# Shaping an antibody interface against a DUF2283 protein

The target is a DUF2283 domain-containing protein from an Actinomycetes bacterium. The site spans several strands and their adjoining loops, mixing hydrophobic and charged side chains.

Target sequence: MSTFTLEPELGVAYFKFSESKIDRTVELNPDLNIDLDADGKPVGIEFLRSSPTVPFDRLRDEFAFKLSELDLIRRVLPTI

Starting antibody Fv: VH: EVQLVESGGGLVKPGGSLKLSCAASGFSVYSSVMSWVRQTPEKRLEWVAMIAANIDKTYYPDSVKGRFTISRDNAKNTLYLQMSSLRSEDTAMYYCARYRLGIGLDYWGQGTLVTVSA VL: DIQMTQSPASQSASLGESVTITCLASQTVGDRLAWYQQKPGKSPQLLIYAANKLYDGVPSRFSGSGSGTKFSFKISSLQAEDFVSYYCQQYGSIYLTFGGGTKLEIK

The two are predicted to dock like this:
């Protein structure tokens, strides 16, 4: 089940795509952390500021984000 | 890979000041929510400061508000805690820790001891 | 501020037994509840996050449950290294608070 959590007082938000255990975290850029499971699939994405720079092509190509997951990210971006 | 190393603790008289440092490696302090947590001689854990990711917004409990200031230096990848008007009840082991939304405090340093005594 | 009441303050148990530690929050924290282990002379280490999720590298004999205001932490089949201190901590608010701690002692 996908969930979105926003904590504006700390400048962070989190989109969770999976209930899988986080195996590792990739600091993609200063605006984003990617949490991955043991199979290298996305568990969630942490947004580290408002109006973050989101490299959608890299998310798809380097981190195996599905189109549905990318669409969900696009839907929440205006609220960050 | 992630490492936090506190320093700057010591003995100080009541009313004195002290600045603690936390050198970080394996992640960016500026792009992270960072905090300071202390442990009293009675072994109680108490959060004392938080700084937001990518902005200089800070938060404190009433017990230290106005006396403690959390800050960071991006060039040195280092977190600081400036303490002033120190009291005997501020005697504690001071830890820096990283906060992750949805997880809590996932990495802690080894601590630096502050003793406030006449 | 959200107050955390942790019980018991100390607990004696034998190897191979199970123990349960409880934390009560003064107001709801959702599932934003963590459990930490602290060995003598060391900093706290995260064991459980989001009330019931094991942190990386944590053995499956540790478990957590609860939501809202009441949370439990259980160690099944106690090992010698488990006789140390444990703390709960809420992060449902940015003003973080900890339980008073539980010292687990070998009987």
């Amino acid at each position: 089940m996908s969930t979105f959590t926003l904590e504006p007082e700390l400048g962070v938000a989190y989109f969770k795509f999976s209930e899988s255990k986080i195996d590792r975290t990739v600091e993609l850029n200063p605006d984003l952390n990617i949490d991955l499971d043991a199979d290298g699939k996305p568990v969630g994405i942490e947004f580290l500021r408002s109006s973050p720079t989101v490299p959608f092509d890299r998310l798809r190509d380097e981190f195996a984000f599905k189109l549905s997951e990318l669409d969900l990210i696009r839907r929440v971006l205006p609220t960050i | 890979e992630v490492q936090l190393v506190e320093s700057g603790g010591g003995l100080v008289k009541p009313g004195g000041s002290l600045k603690l440092s936390c050198a970080a490696s394996g992640f960016s302090v500026y792009s992270s929510v960072m905090s300071w947590v202390r442990q009293t001689p009675e072994k109680r854990l108490e959060w004392v400061a938080m700084i937001a990711a990518n902005i200089d917004k800070t938060y404190y409990p009433d017990s230290v508000k106005g006396r403690f200031t959390i800050s960071r230096d991006n060039a040195k990848n280092t977190l600081y805690l400036q303490m002033s008007s120190l009291r005997s009840e501020d005697t504690a082991m001071y830890y820096c820790a990283r906060y992750r939304l949805g997880i809590g405090l996932d990495y802690w340093g080894q601590g630096t001891l502050v003793t406030v005594s006449a | 501020d959200i107050q955390m009441t942790q019980s018991p303050a100390s607990q004696s148990a034998s190897l191979g037994e199970s123990v349960t530690i409880t934390c009560l929050a003064s107001q709801t924290v959702g599932d934003r509840l963590a459990w930490y282990q602290q060995k003598p002379g060391k900093s706290p280490q995260l064991l459980i996050y989001a009330a019931n999720k094991l942190y990386d590298g944590v053995p499956s004999r540790f478990s957590g449950s609860g939501s809202g205001t009441k949370f439990s932490f259980k160690i099944s089949s106690l090992q010698a290294e488990d006789f140390v201190s444990y703390y709960c901590q809420q992060y449902g608010s940015i003003y973080l608070t900890f339980g008073g701690g539980t010292k687990l002692e070998i009987k």

All structures here are computed, so every effect on binding is a prediction, not a measurement. HC and LC mark the antibody's heavy and light chain residues, and unprefixed residues belong to the target. Numbering runs sequentially along each chain rather than following an antibody scheme.

## CDR-H2 and its neighbours

What happens with HC Ala53→Leu/HC Leu101→Tyr, which enlarges side chains in CDR-H2 and CDR-H3? The variant ranks far worse than the starting design. Originally, HC Ala53 rests against Leu48 and makes a backbone hydrogen bond with Leu10, while HC Leu101 lies across Thr5, Glu7, Val12, Ala13 and Tyr14. Extra bulk may crowd either spot, but the variant cannot be placed reliably, and neither swap can be singled out.

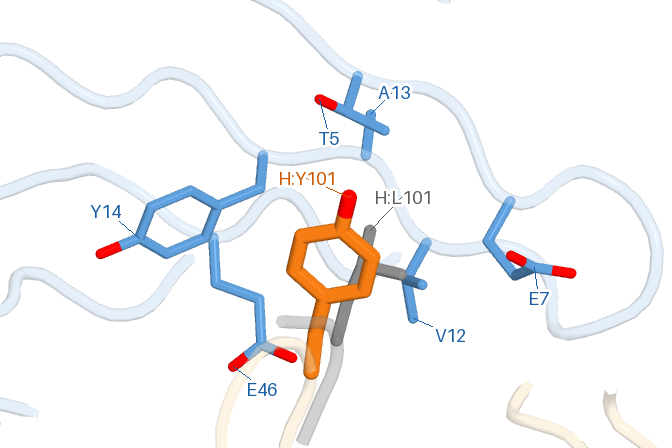
HC Leu101→Tyr, with the old side chain gray, the new one orange, and target residues including Thr5, Val12 and Tyr14 blue. These views use one predicted model apiece and draw its polar contacts as dashes; only those that persist from model to model count as bonds in the text.

How does HC Asn54→Gly fare in CDR-H2? It is predicted to bind more weakly. HC Asn54 hydrogen-bonds to the backbones of Pro30 and Leu48 and leans on Arg49. Glycine has no side chain to do this work, a plausible explanation, although the variant's binding geometry is uncertain.

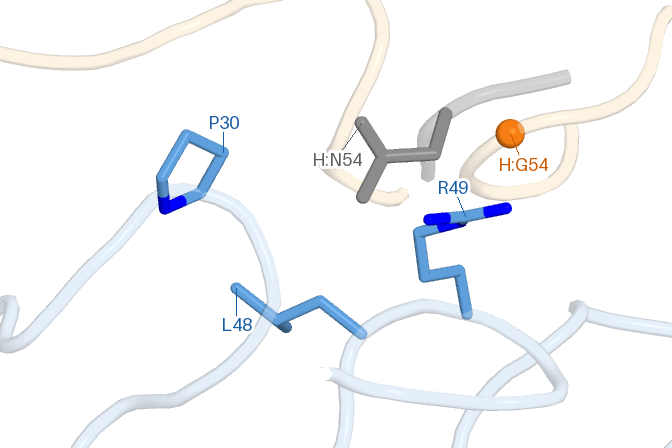
HC Asn54→Gly beside target Pro30, Leu48 and Arg49.

And a ring at the same position, HC Asn54→Tyr? This also ranks worse than the starting design. The amide that reached the Pro30 and Leu48 backbones is gone, and no dependable model shows what the tyrosine does instead.

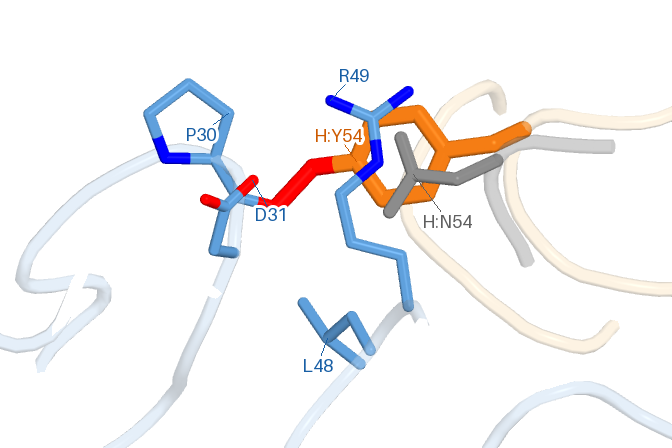
HC Asn54→Tyr with target Pro30, Asp31, Leu48 and Arg49.

What if CDR-H2 and CDR-L1 change together, as HC Ala52→Met/HC Tyr59→Asn/LC Arg32→Tyr? The calculation strongly disfavors it. Before the swaps, HC Ala52 and HC Tyr59 both touch Leu10, the tyrosine hydrogen-bonds to the Glu9 backbone, and LC Arg32 bonds to Thr5. The fit around Leu10 may be disturbed, but the new contacts cannot be read with confidence.

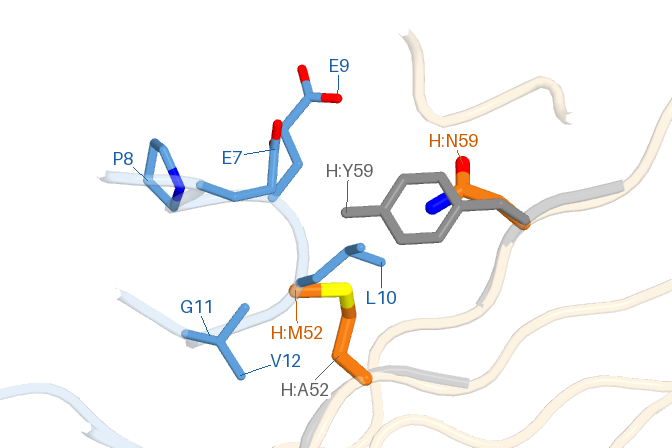
HC Tyr59→Asn/HC Ala52→Met laid onto the earlier design's pose, near target Glu9, Leu10 and Gly11.

## CDR-H3 and the strand surface

What does a small side chain do in CDR-H3, with HC Gly102→Ser? The modelled interaction gets much stronger. The glycine had no lasting contact, whereas the serine sits against Tyr14. It may fill a gap and also restrain the loop. Elsewhere, LC Lys53 gains packing against Glu19, while HC Val33 leaves Val12 and HC Ala53 loses its backbone bond to Leu10. This variant becomes the current lead.

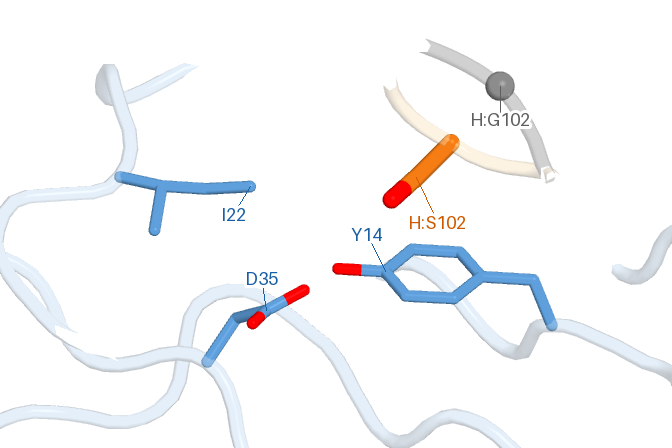
HC Gly102→Ser among target Tyr14, Ile22 and Asp35.

Where does HC Ser28→His/HC Leu101→Ile/HC Ser102→Trp land? It ranks far worse than the current lead. New contacts do appear: HC His28 in CDR-H1 hydrogen-bonds to Glu27, and HC Trp102 reaches Lys16 as well as Tyr14. HC Ile101 gains a backbone bond to Glu46 but gives up Thr5 and Ala13. Its branching may suit the strands less well than leucine's, though the contacts alone do not explain so large a drop.

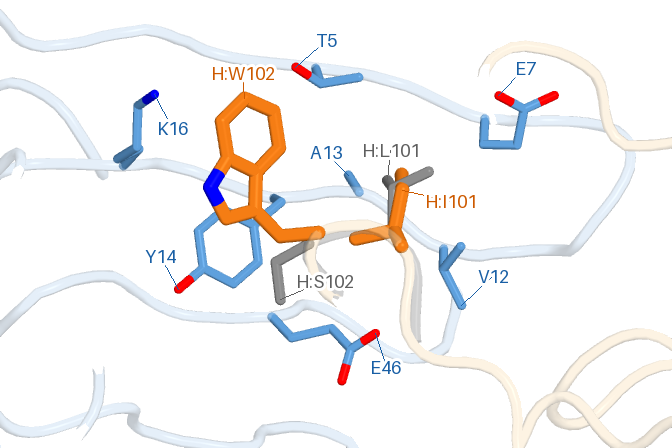
HC Leu101→Ile/HC Ser102→Trp facing target Thr5, Ala13, Tyr14, Lys16 and Glu46.

## The target's loops and adjoining strands

What should we expect from HC Ser28→Thr/HC Asn54→Tyr/LC Tyr55→Ala? The combination is predicted to bind more tightly, and all three swaps enter the current lead. HC Tyr54 trades asparagine's bond to the Leu48 backbone for one to the Pro30 backbone, and spreads over Pro30, Leu48 and Arg49. HC Thr28 has no stable contact, and LC position 55 in CDR-L2 only grazes Lys21 either way.

A ring plausibly suits these nonpolar surfaces. Yet the same tyrosine was disfavored alone in the starting design, so its value may depend on HC Ser102 or the accompanying swaps.

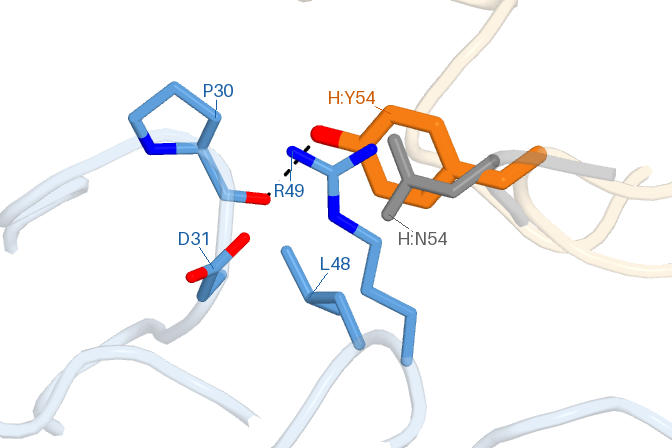
HC Asn54→Tyr alongside target Pro30, Asp31, Leu48 and Arg49.

How is added positive charge received in HC Tyr99→Phe/HC Leu101→Arg/LC Tyr49→Arg? The set is predicted to be strongly deleterious. In the current lead, HC Tyr99 meets Leu10, HC Leu101 covers the strands around Val12, and framework residue LC Tyr49 holds Ile22. Charges on such hydrophobic patches could be costly, but no trustworthy arrangement emerges to confirm this.

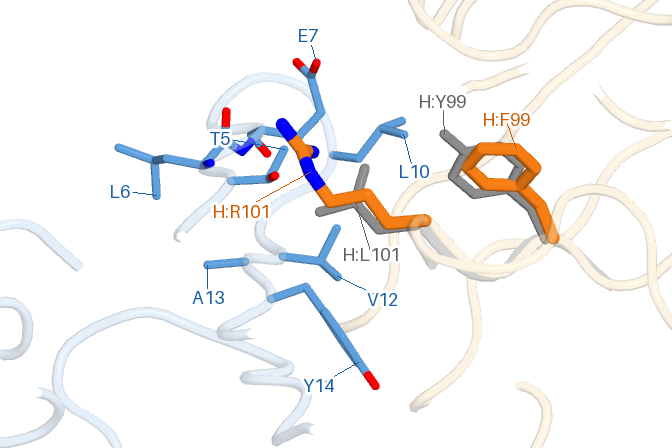
HC Leu101→Arg/HC Tyr99→Phe superimposed on the earlier design's pose, with target Glu7, Leu10, Val12 and Tyr14.

What comes of the hydrophobic swaps HC Val29→Phe/HC Ile55→Leu, in CDR-H1 and CDR-H2? The calculation favors them, and both are carried forward. HC Leu55 settles against Leu10 and Gly11, where isoleucine made no steady contact. HC position 29 engages the target in neither form, so any contribution is probably indirect. Hydrogen bonds also appear from HC Thr28 to Glu27 and from HC Tyr59 to the Glu9 side chain. Credit belongs to the pair.

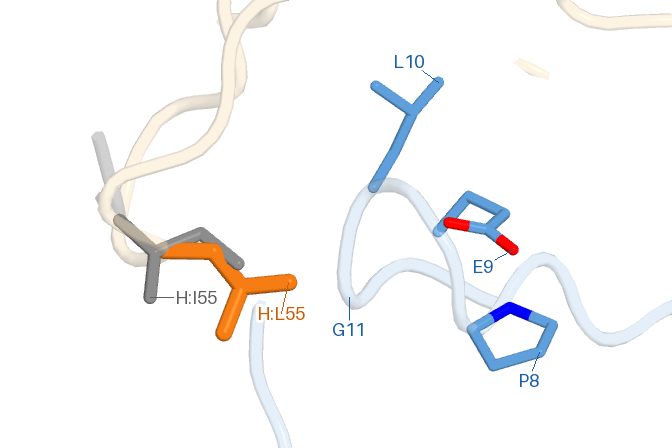
HC Ile55→Leu next to target Pro8, Glu9, Leu10 and Gly11.

What follows from the framework swap LC Tyr49→Lys? The modelled interaction gets much weaker. Tyrosine lies against Ile22 and hydrogen-bonds to its backbone, while lysine scarcely reaches it. Although HC Tyr30 picks up Pro30, HC Ile103 loses Ile22 and HC Arg100 loses Thr25 and Asp35. The ring thus seems to help position CDR-H3 too.

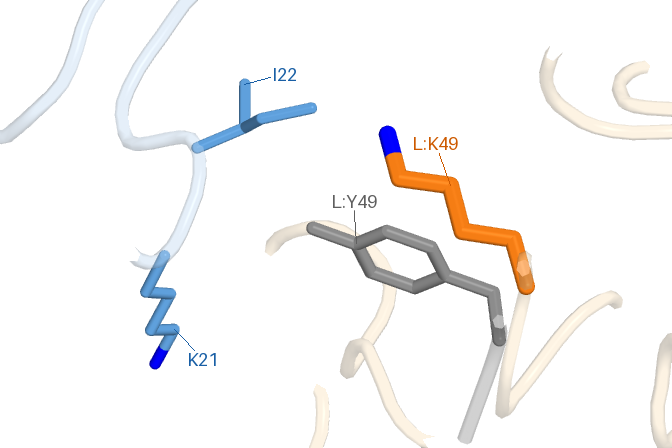
LC Tyr49→Lys near target Lys21 and Ile22.

How about HC Tyr54→Glu/LC Ile94→Val, in CDR-H2 and CDR-L3? Predicted binding is far weaker. The glutamate hydrogen-bonds to Ser50 but abandons tyrosine's contacts with Pro30, Leu48 and Arg49, and neighbouring HC Leu55 comes off Leu10 and Gly11. LC Val94 keeps Leu10 but loses Glu7 and Glu9. The new polar contacts apparently cannot repay the lost packing.

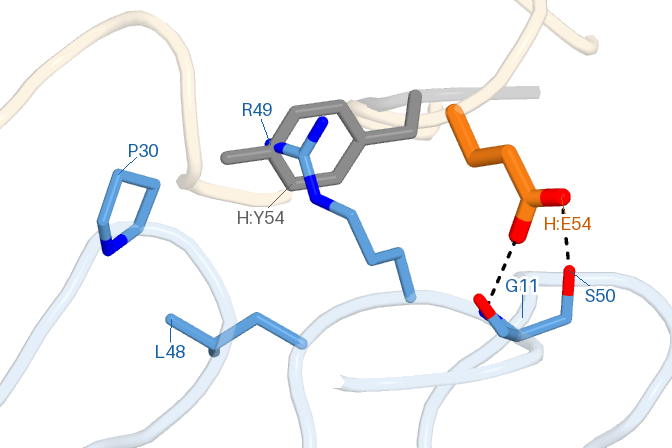
HC Tyr54→Glu with target Gly11, Pro30, Leu48, Arg49 and Ser50.

## Around Glu19, Asp35 and Glu46

What happens when rings replace charges in CDR-H3 and CDR-L2, with HC Arg100→Tyr/LC Lys53→Tyr? This variant ranks far worse. HC Arg100 forms salt bridges with Asp35 and Glu46, as LC Lys53 does with Glu19. The replacements find partners, HC Tyr100 bonding to Asn33 and touching Glu46 and Leu48, and LC Tyr53 bonding to Lys16. Neither can balance a negative charge, however, which likely matters. Some contacts with Ile22 also disappear, along with the salt bridge from LC Asp31 to Lys16.

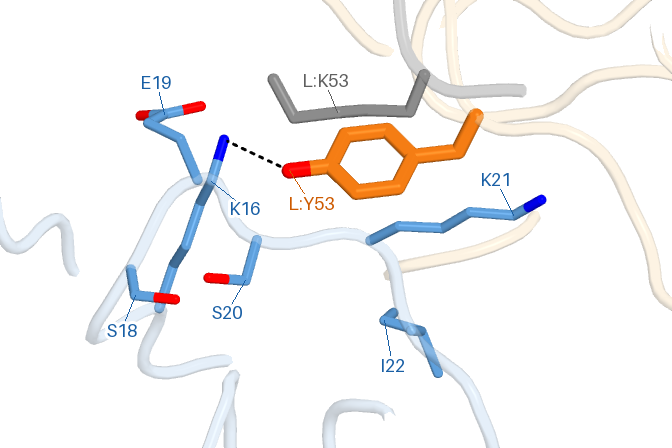
LC Lys53→Tyr beside target Lys16, Glu19, Lys21 and Ile22.

And HC Arg100→Asn on its own? It is strongly disfavored by the calculation. Short, neutral asparagine only brushes Glu46, losing the salt bridges and the hydrogen bond to Thr25. HC Leu101 regains Tyr14, evidently too little compensation. This isolated swap suggests that arginine's reach and charge are important here.

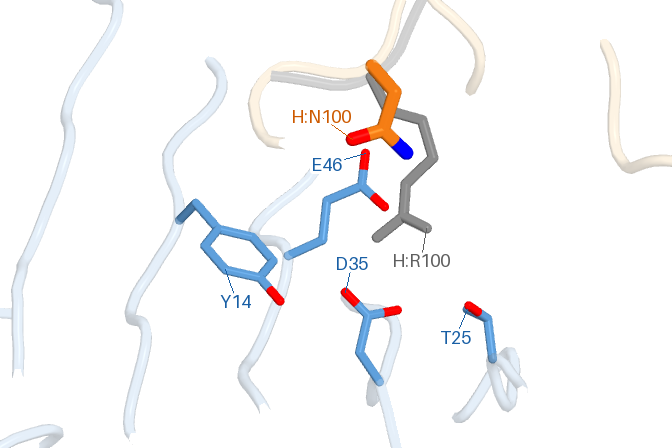
HC Arg100→Asn among target Tyr14, Thr25, Asp35 and Glu46.

## Around Leu10 and Tyr14

What is the effect of smaller side chains in HC Tyr59→His/HC Tyr99→Ser? The variant is predicted to bind far more weakly. HC His59 retains the bond to the Glu9 backbone but loses the side-chain bond, and neither new residue reaches Leu10. HC Met50 gains contact with Leu10 and HC Lys57 pairs with Glu9, yet these seem poor substitutes for the tyrosine rings.

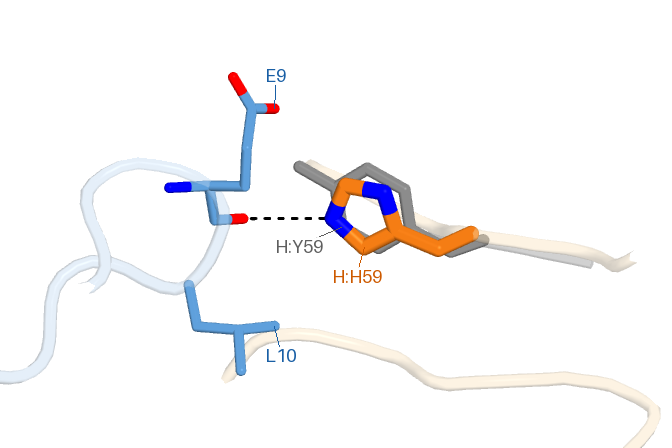
HC Tyr59→His facing target Glu9 and Leu10.

Does one carbon matter in LC Ile94→Val? The swap is predicted to be about neutral, and the current lead keeps isoleucine. Valine still meets Glu7, Glu9 and Leu10, although HC Tyr59 loses its bond to the Glu9 side chain. This points to HC Tyr54→Glu, alone or in combination, as the likely problem in the earlier pairing.

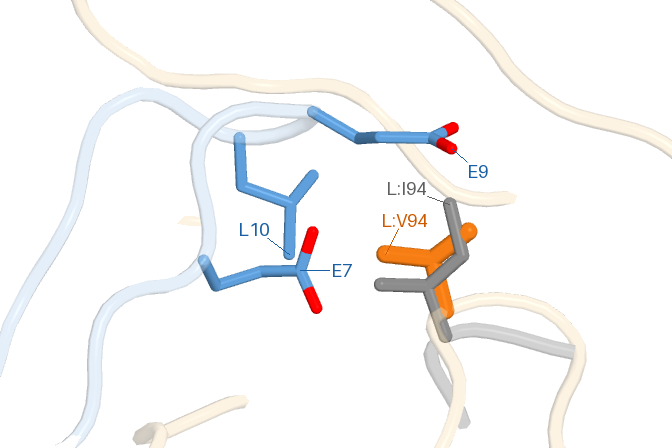
LC Ile94→Val with target Glu7, Glu9 and Leu10.

What do we get from HC Tyr54→Glu/HC Leu55→Gly/HC Ser102→Arg? The modelled interaction becomes much weaker. HC Glu54 hardly meets Arg49, and HC Gly55 gives up Leu10 and Gly11. HC Arg102 still touches Tyr14 but brings positive charge close to Lys16, which loses its salt bridge to LC Asp31. Lost packing and repulsion may both contribute.

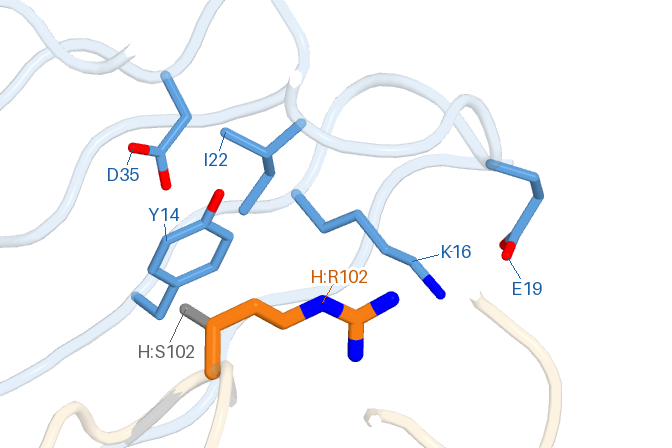
HC Ser102→Arg near target Tyr14, Lys16, Glu19, Ile22 and Asp35.

## The whole interface

The best design ranks far better than the start and has a confidently predicted interface. It carries HC Ser28→Thr/HC Val29→Phe/HC Asn54→Tyr/HC Ile55→Leu/HC Gly102→Ser/LC Tyr55→Ala.

Final sequence: VH: EVQLVESGGGLVKPGGSLKLSCAASGFTFYSSVMSWVRQTPEKRLEWVAMIAAYLDKTYYPDSVKGRFTISRDNAKNTLYLQMSSLRSEDTAMYYCARYRLSIGLDYWGQGTLVTVSA VL: DIQMTQSPASQSASLGESVTITCLASQTVGDRLAWYQQKPGKSPQLLIYAANKLADGVPSRFSGSGSGTKFSFKISSLQAEDFVSYYCQQYGSIYLTFGGGTKLEIK

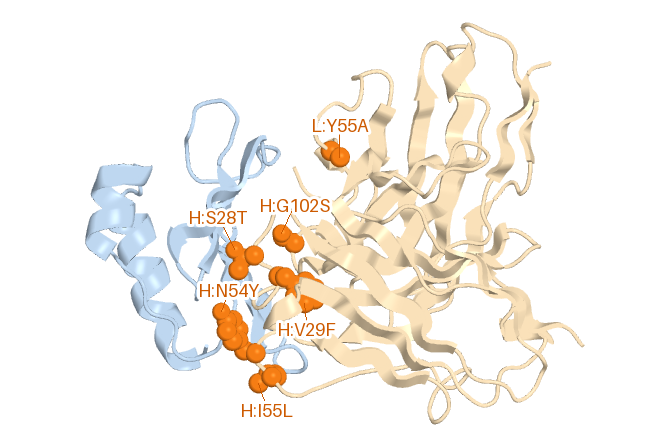
The final complex, with the target pale blue, the binder pale orange, and side chains that differ from the start as orange spheres.

So what does this target want from a binder? Across the strands, the predictions favor a long, positive HC Arg100 for Asp35 and Glu46, an aliphatic HC Leu101 over Val12 and Ala13, and a small HC Ser102 against Tyr14. That serine is the only gain traced to a single swap.

Around Leu10, they favor the rings of HC Tyr59 and HC Tyr99 together with HC Leu55, and accept isoleucine or valine at LC position 94. LC Tyr49 supplies a ring and a hydrogen bond for Ile22, and LC Lys53 complements Glu19. HC Tyr54 suits the Pro30, Leu48 and Arg49 patch, though only with other swaps present.

The predictions argue most directly against removing the charge and reach of HC Arg100 or the ring of LC Tyr49. Combined swaps also caution against glutamate at HC position 54, replacing HC Leu101, and bulky or positive side chains at HC position 102. New hydrogen bonds appear to be a poor trade when they cost existing packing or salt bridges.